# A helical minibinder against the glycine cleavage H protein

The target is a glycine cleavage system H protein from a bacterium of the Terrabacteria group. The site is a set of strands and loops beside a short helix, where exposed hydrophobic side chains lie among acidic ones.

Target sequence: MTGVAAPPRQGPRRPLARNREGGRELAEEHYPEDLKYHPEHDWARVEDGTATFGITWYAQDSLGEVVFFDAPEVGAQVRKDEPYAEVESVKAVSDVFAPLSGEVIAVNEELADKPELINEDPYGRGWLVRVRLSDPSEIDELLDAAAYRDLLQSSE

Starting binder sequence: MRLLREFAERIRRRVHNERVRRELERFERKVRRFDEDVVEEVIEKGGHYGDNIIRYLERNPDYDDELVEDLFERFFERLERKFEEEARRR

Co-folded model of the target and the binder:
Amino acid sequence: MTGVAAPPRQGPRRPLARNREGGRELAEEHYPEDLKYHPEHDWARVEDGTATFGITWYAQDSLGEVVFFDAPEVGAQVRKDEPYAEVESVKAVSDVFAPLSGEVIAVNEELADKPELINEDPYGRGWLVRVRLSDPSEIDELLDAAAYRDLLQSSE
Amino acid sequence: MRLLREFAERIRRRVHNERVRRELERFERKVRRFDEDVVEEVIEKGGHYGDNIIRYLERNPDYDDELVEDLFERFFERLERKFEEEARRR
Repeated sequence: MTGVAAPPRQGPRRPLARNREGGRELAEEHYPEDLKYHPEHDWARVEDGTATFGITWYAQDSLGEVVFFDAPEVGAQVRKDEPYAEVESVKAVSDVFAPLSGEVIAVNEELADKPELINEDPYGRGWLVRVRLSDPSEIDELLDAAAYRDLLQSSE
Repeated sequence: MRLLREFAERIRRRVHNERVRRELERFERKVRRFDEDVVEEVIEKGGHYGDNIIRYLERNPDYDDELVEDLFERFFERLERKFEEEARRR
């Protein structure tokens, strides 16, 4: 991901307002515990032979405001650790890597008109593709949220 | 080529940057080398991307002219790649 590697300041900006009333601003909200994570900053939500892919909070924060998602076609084959799509922000164009192998069965059509959903809700409405998995054993190779957070702390 | 004309008019009306207008003219000339059905399909699938750029610029009125120029240059280059790819499939 040339040009979108970790910016000098890592992680989310702290809010200007005090956090005494919340608790929902904890770092845990950035990396849901029920997902699997790829070192190239992609997430997967695995559900009974399929998975939904997206980019992590870290990735969208590093990219800045997204203006375009160059999606694969439904029916395309994707391979774990290989690029399958592109995301373009105002700052850069970045490859999106597949966390798992399979066949694309759905693409998030909302992103055509509202690509900023990737920034606003990366784990919900900002999902990218849904894939029918061809090799479920690959799931064990992915990081859980704790391991992914450790990765982010040990990298630039 | 109704989708192409509508697309180009939106950019001319909403984007007041001379280099972007020259890039659009260059793009419109290149488009003439492709069949109408190729052009209409590619614009139908990807023309809204220009609208996303315009909306970003309207939300961020203090943008740098160079940013605008770079965004539209990348956009037109992407569409040109899509034209070439679609034409090869036919």

Every structure and every statement about binding here comes from computation, with nothing measured.

The binder faces the site with its third and fourth helices. On helix 3, H48, N52 and R55 hydrogen bond to the target backbone around V67, A112 and D113. Binder Y49 lies against target V67 and F68, and binder R59 pairs with target E65. Binder Y56, L67 and L71 surround target V90. On helix 4, R74, R78 and K82 meet an acidic patch made of target D70, E86 and E88.

Changes are always in the binder, and each variant is compared with the best design so far, the incumbent.

## Helix 3 and the charged contacts

The H48M/Y49L variant is predicted to bind about as strongly as the starting design, which remains the incumbent. Leucine still covers target V67 and F68 but cannot make the tyrosine's hydrogen bond to E88. Methionine trades a backbone hydrogen bond to target A112 for packing against A112 and D113. Elsewhere, binder R89 picks up target E73, so the lost bonds may be either dispensable or compensated.

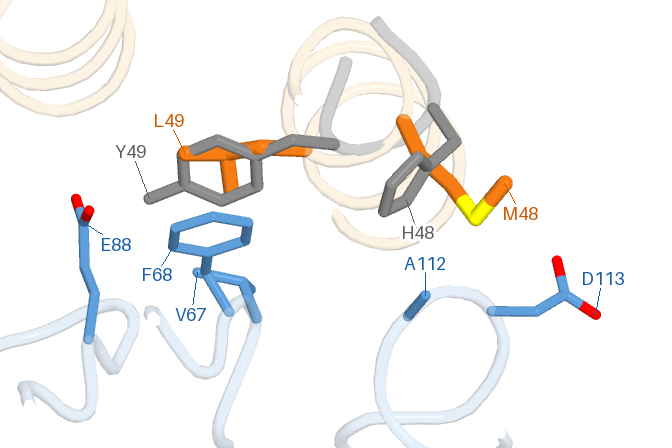
Y49L and H48M near target V67, F68, E88, A112 and D113, with old side chains gray, new ones orange and target residues blue. These views use one predicted model apiece and draw its polar contacts as dashes; some don't hold up in repeat predictions, and the text doesn't count them.

Should R59N/R74W be adopted, the target is expected to be held far more weakly. The variant has no reliably modelled position, so only the old contacts can guide us. Binder R59 pairs with target E65, while binder R74 pairs with target E88 and bonds to the backbone of S89. Removing these charges from an acidic interface is a plausible cause.

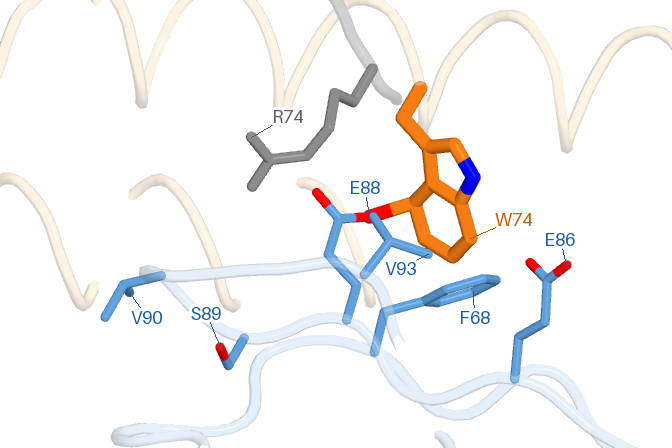
R74W with target F68, E86, E88, S89, V90 and V93.

Built from the incumbent, R55E/R81Y is the weaker binder in prediction, and its placement is also uncertain. Glutamate cannot donate the hydrogen bond that binder R55 gives to the backbone of target D113, and it may be repelled by that aspartate. Binder R81 only grazes target E86, though its charge could matter too.

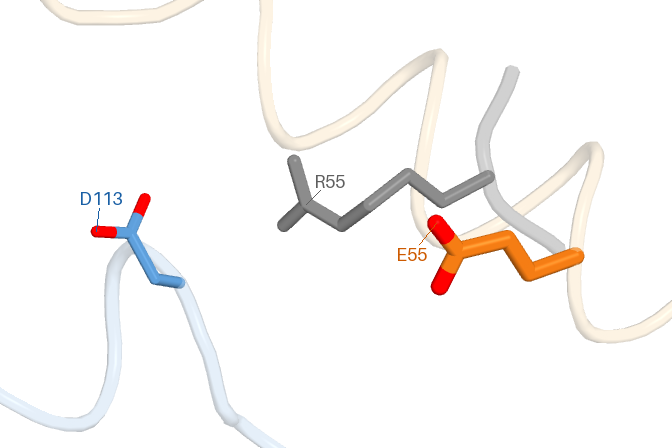
R55E beside target D113.

It would seem that R59K/R89K leaves predicted affinity about where it was, so the incumbent stays. Lysine 59 does not keep the salt bridge to target E65, and position 89 has no lasting contact either way. That bridge appears not to be essential, at least while a positive charge remains nearby.

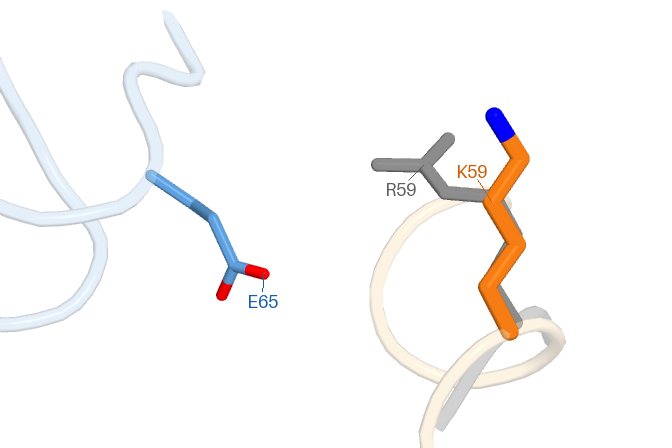
R59K beside target E65.

Assessed for binding, H48F/N52F is computed to be far weaker than the incumbent, with no dependable docking. The amide of binder N52 bonds to the backbone of target V67 and A112, linking the strand and helix sides of the site. Phenylalanine can replace neither these bonds nor that of binder H48, and the rings may be too bulky. Since methionine was tolerated at 48, I suspect position 52 more.

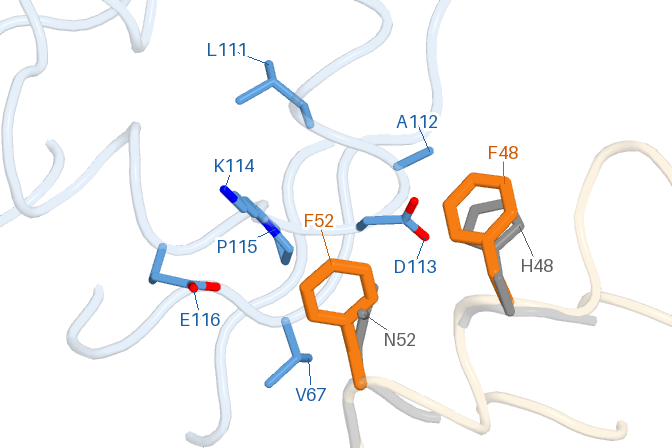
N52F and H48F laid onto the earlier design's pose, near target V67, A112, D113 and P115.

## Around the target's V90 loop

With Y56F/L71A, the target is predicted to be held more tightly, and this variant becomes the incumbent. Phenylalanine keeps the tyrosine's contacts with target E65 and V90 and adds V67, while alanine still touches V90. The binder shifts, bringing its I53 onto target V67, its Y63 onto target V90 and its R74 onto target V93, although its K82 lets go of target D70. Trimming these side chains probably lets the helices settle closer, but the two changes cannot be judged separately.

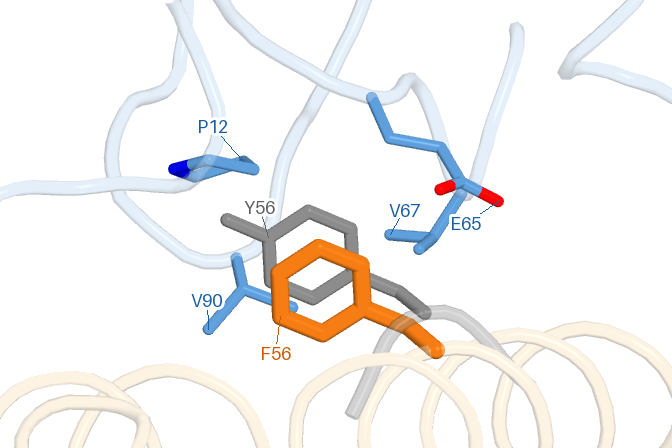
Y56F with target P12, E65, V67 and V90, the old binder laid onto the new pose.

The Y63F/E86R variant is modelled as a weaker binder than the new incumbent. Either ring at 63 rests on target V90, and binder position 86 makes no persistent contact before or after. The contacts do not explain the loss.

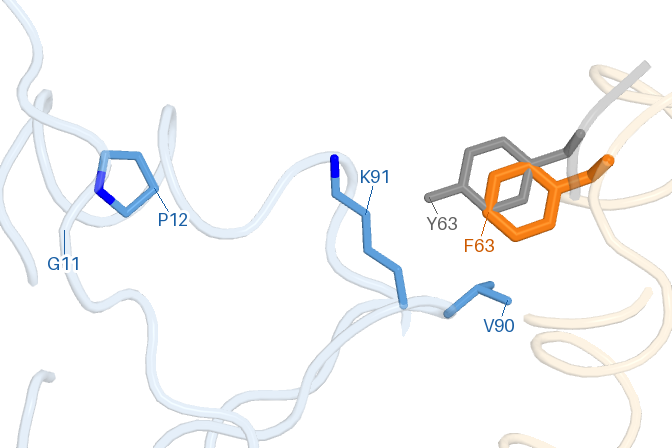
Y63F with target G11, P12, V90 and K91.

N17L/D64W appears to leave predicted affinity far lower, with no trustworthy bound arrangement. Both positions are in binder loops, and neither has a steady partner on the target in the incumbent. Asparagine and aspartate often stabilize turns and helix starts, so the damage may be to the binder's own shape.

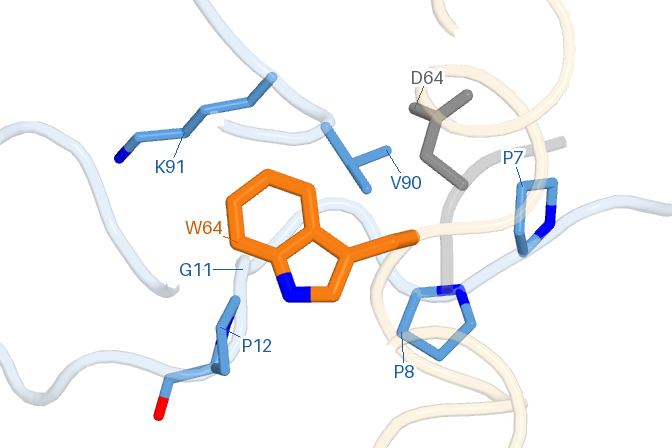
D64W laid onto the earlier design's pose, near target P7, P8, G11, P12, V90 and K91.

## The A112 edge and the acidic patch

The H48S/E73R variant is predicted to bind more strongly than the incumbent, and both changes are carried forward. In the incumbent, binder H48 merely leans on target A112, whereas serine hydrogen bonds to its backbone. A short polar side chain seems to suit this edge. Binder position 73 has no regular contact, but turning it positive may also help against an acidic target.

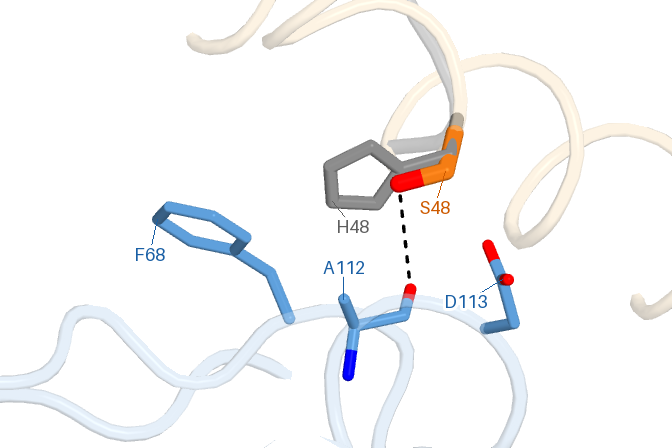
H48S with target F68, A112 and D113.

Should V68H/R78Y be adopted, the modelled hold on the target will be far weaker. Binder R78 lays its long side chain on target F68 and forms salt bridges with D70, E86 and E88. Tyrosine keeps the packing but none of the ion pairs, which is the likeliest cause. At binder position 68, only a glancing touch on target V90 is lost.

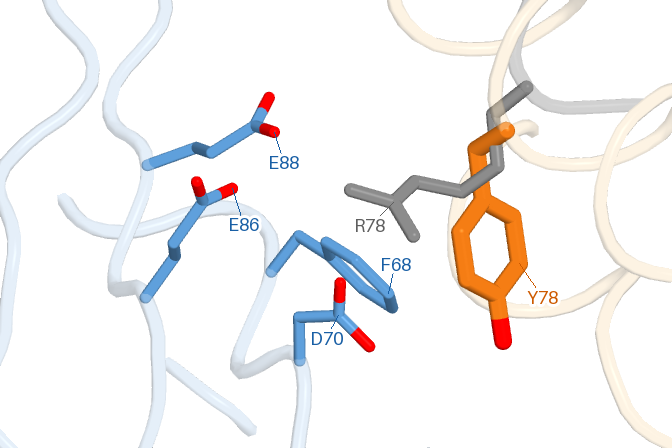
R78Y with target F68, D70, E86 and E88.

## The start of helix 4 and its supports

Made from the same incumbent, V31A/D64P is by far the weaker binder in prediction. Neither position holds the target directly, yet the binder moves and its L67 leaves target K91, its partner in the incumbent. A smaller side chain in helix 2 or a proline in the loop could alter how the binding helices are supported.

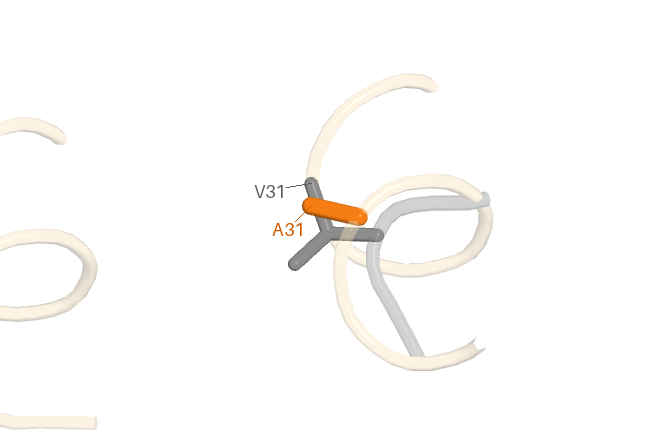
V31A, the old binder laid onto the new pose, with no target residue near enough to draw.

It would seem that S48H/A71L, which restores two starting residues, leaves computed affinity far lower. Histidine gives up the serine's bond to target A112. Leucine still meets target V90, but binder Y49 loses its hydrogen bond to target E88, binder R74 its bond to the target V90 backbone, and binder L67 its contact with target K91. This fits the idea that larger residues here prop the interface apart.

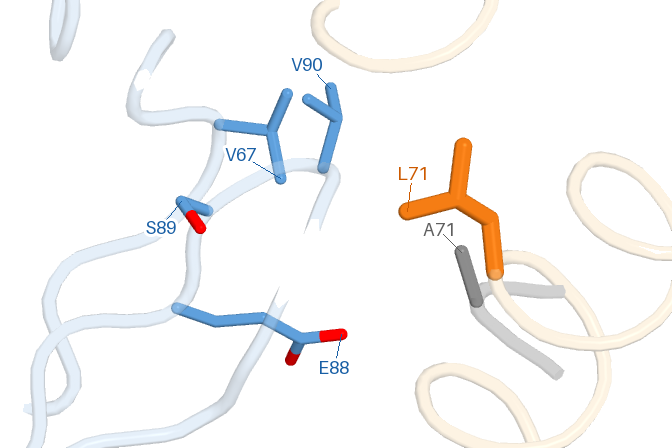
A71L with target V67, E88, S89 and V90.

The E58H/L67E variant is expected to bind less strongly than the incumbent. Glutamate 67 lies against target K91 as the leucine does, but forms no salt bridge with it, and position 58 stays out of steady contact. Partly burying a charge without pairing it may be the cost.

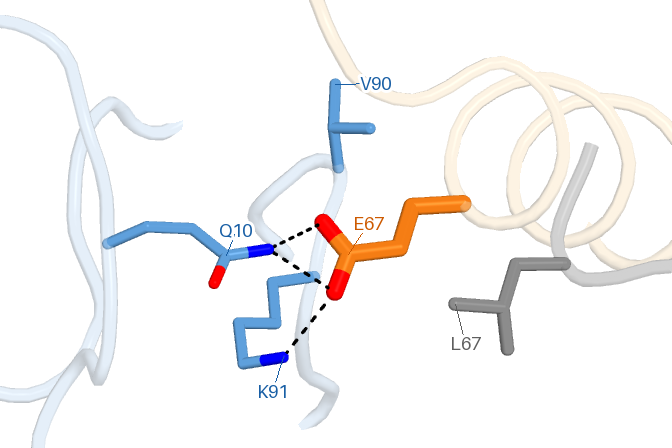
L67E with target Q10, V90 and K91.

## Across the site from target F68 to V90

With R19E/F34Y/G46Y, the target is predicted to be held more tightly, and this becomes the incumbent. Tyrosine 46 reaches target F68, where glycine has no side chain to offer. Binder K82 regains target D70 and binder R89 pairs with target E73, while binder L67 releases target K91. The added aromatic packing is an attractive explanation, although positions 19 and 34, which make no stable contact, could contribute indirectly.

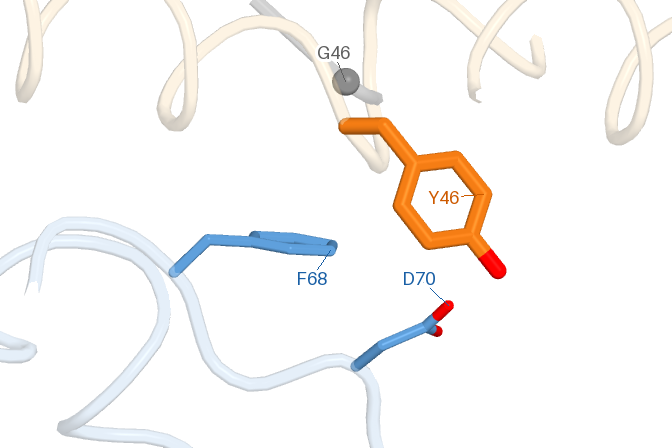
G46Y with target F68 and D70.

Built on that design, R26E/V68A is the weaker binder as modelled. Alanine loses the valine's faint contact with target V90, and position 26 does not engage the target. Binder K45 even gains a salt bridge to target E73, so the contacts explain little. Reduced positive charge or poorer internal packing might be responsible.

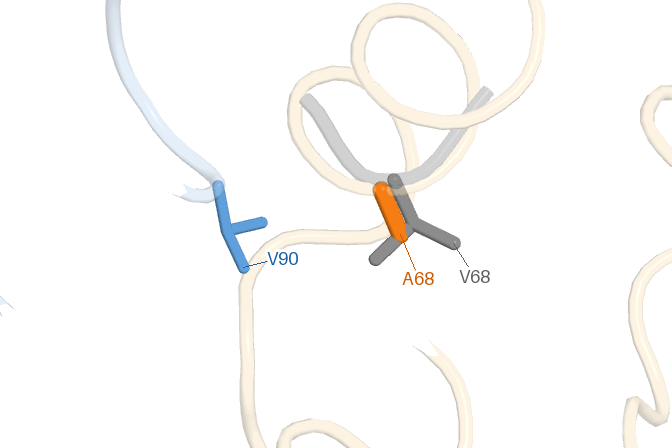
V68A beside target V90.

R59Y/A71I/R78L appears to leave predicted affinity far lower. Leucine 78 keeps target F68 but abandons the acidic patch, and tyrosine 59 loses target E65. Isoleucine 71 still touches target V90, while binder R74 loses its bond to that residue's backbone. Lost charge and added bulk may both count, and the result echoes the earlier tyrosine at 78.

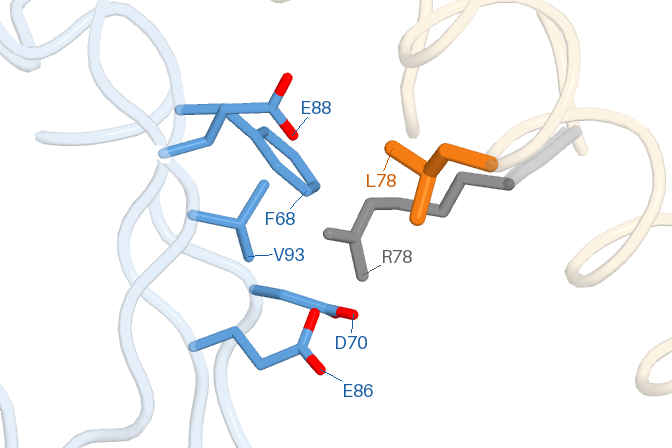
R78L with target F68, D70, E86, E88 and V93.

The Y49F/Y63F/R74W variant is computed to bind far less strongly than the incumbent. Tryptophan spreads over target E88, K91, A92 and V93, but lacks the arginine's salt bridge to E88 and its bonds to the S89 and V90 backbone. Phenylalanine 49 also drops its bond to target E88, while phenylalanine 63 stays on target V90. Neither the new packing nor a bridge from binder R81 to target E86 seems to replace this polar network.

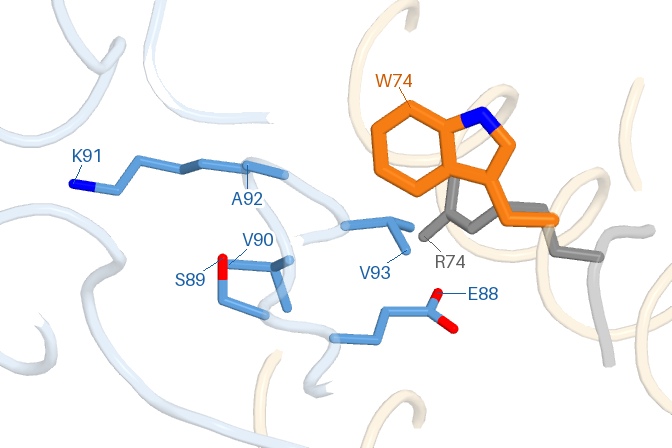
R74W with target E88, S89, V90, K91, A92 and V93.

Should V31A/A71L be adopted, the target is expected to be held more weakly. Leucine touches target V90 just as alanine does, but binder R74 comes away from target V93. Bulk at 71 again looks unhelpful, though V31A, which has no direct contact, also appeared in an earlier weaker variant and may share the blame.

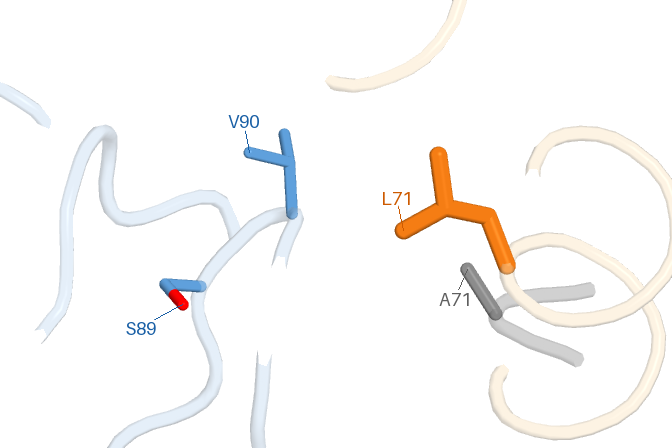
A71L with target S89 and V90.

## The whole interface

The best design is the R19E/F34Y/G46Y variant, which also carries Y56F/L71A and H48S/E73R. It is predicted to bind far better than the start, and its interface is modelled with confidence.

Final binder sequence: MRLLREFAERIRRRVHNEEVRRELERFERKVRRYDEDVVEEVIEKYGSYGDNIIRFLERNPDYDDELVEDAFRRFFERLERKFEEEARRR

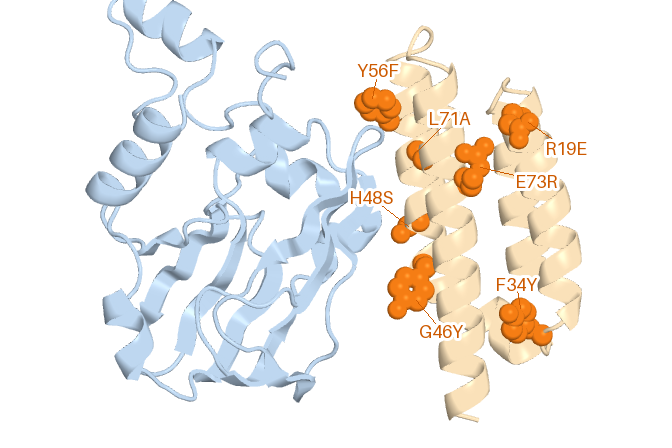
The final complex, with the target pale blue, the binder pale orange and side chains that differ from the start as orange spheres.

The predictions favor a binder that meets the target's acidic patch with arginines at 74 and 78, which combine packing with ion pairing, supported by binder K82 and R89. Along the target backbone at V67, A112 and D113, they favor hydrogen bond donors: serine at 48, asparagine at 52 and arginine at 55. Target V67 and F68 are covered by binder Y46, Y49 and I53, and target V90 sits best among binder F56, Y63 and a small residue at 71.

Because the changes came in groups, each preference is an inference. The predictions argue against hydrophobic replacements at binder positions 52, 74 and 78, bulk at 71, and acids at 55 or 67. They also suggest leaving binder V31 and D64 alone, since these may shape the interface without holding the target themselves.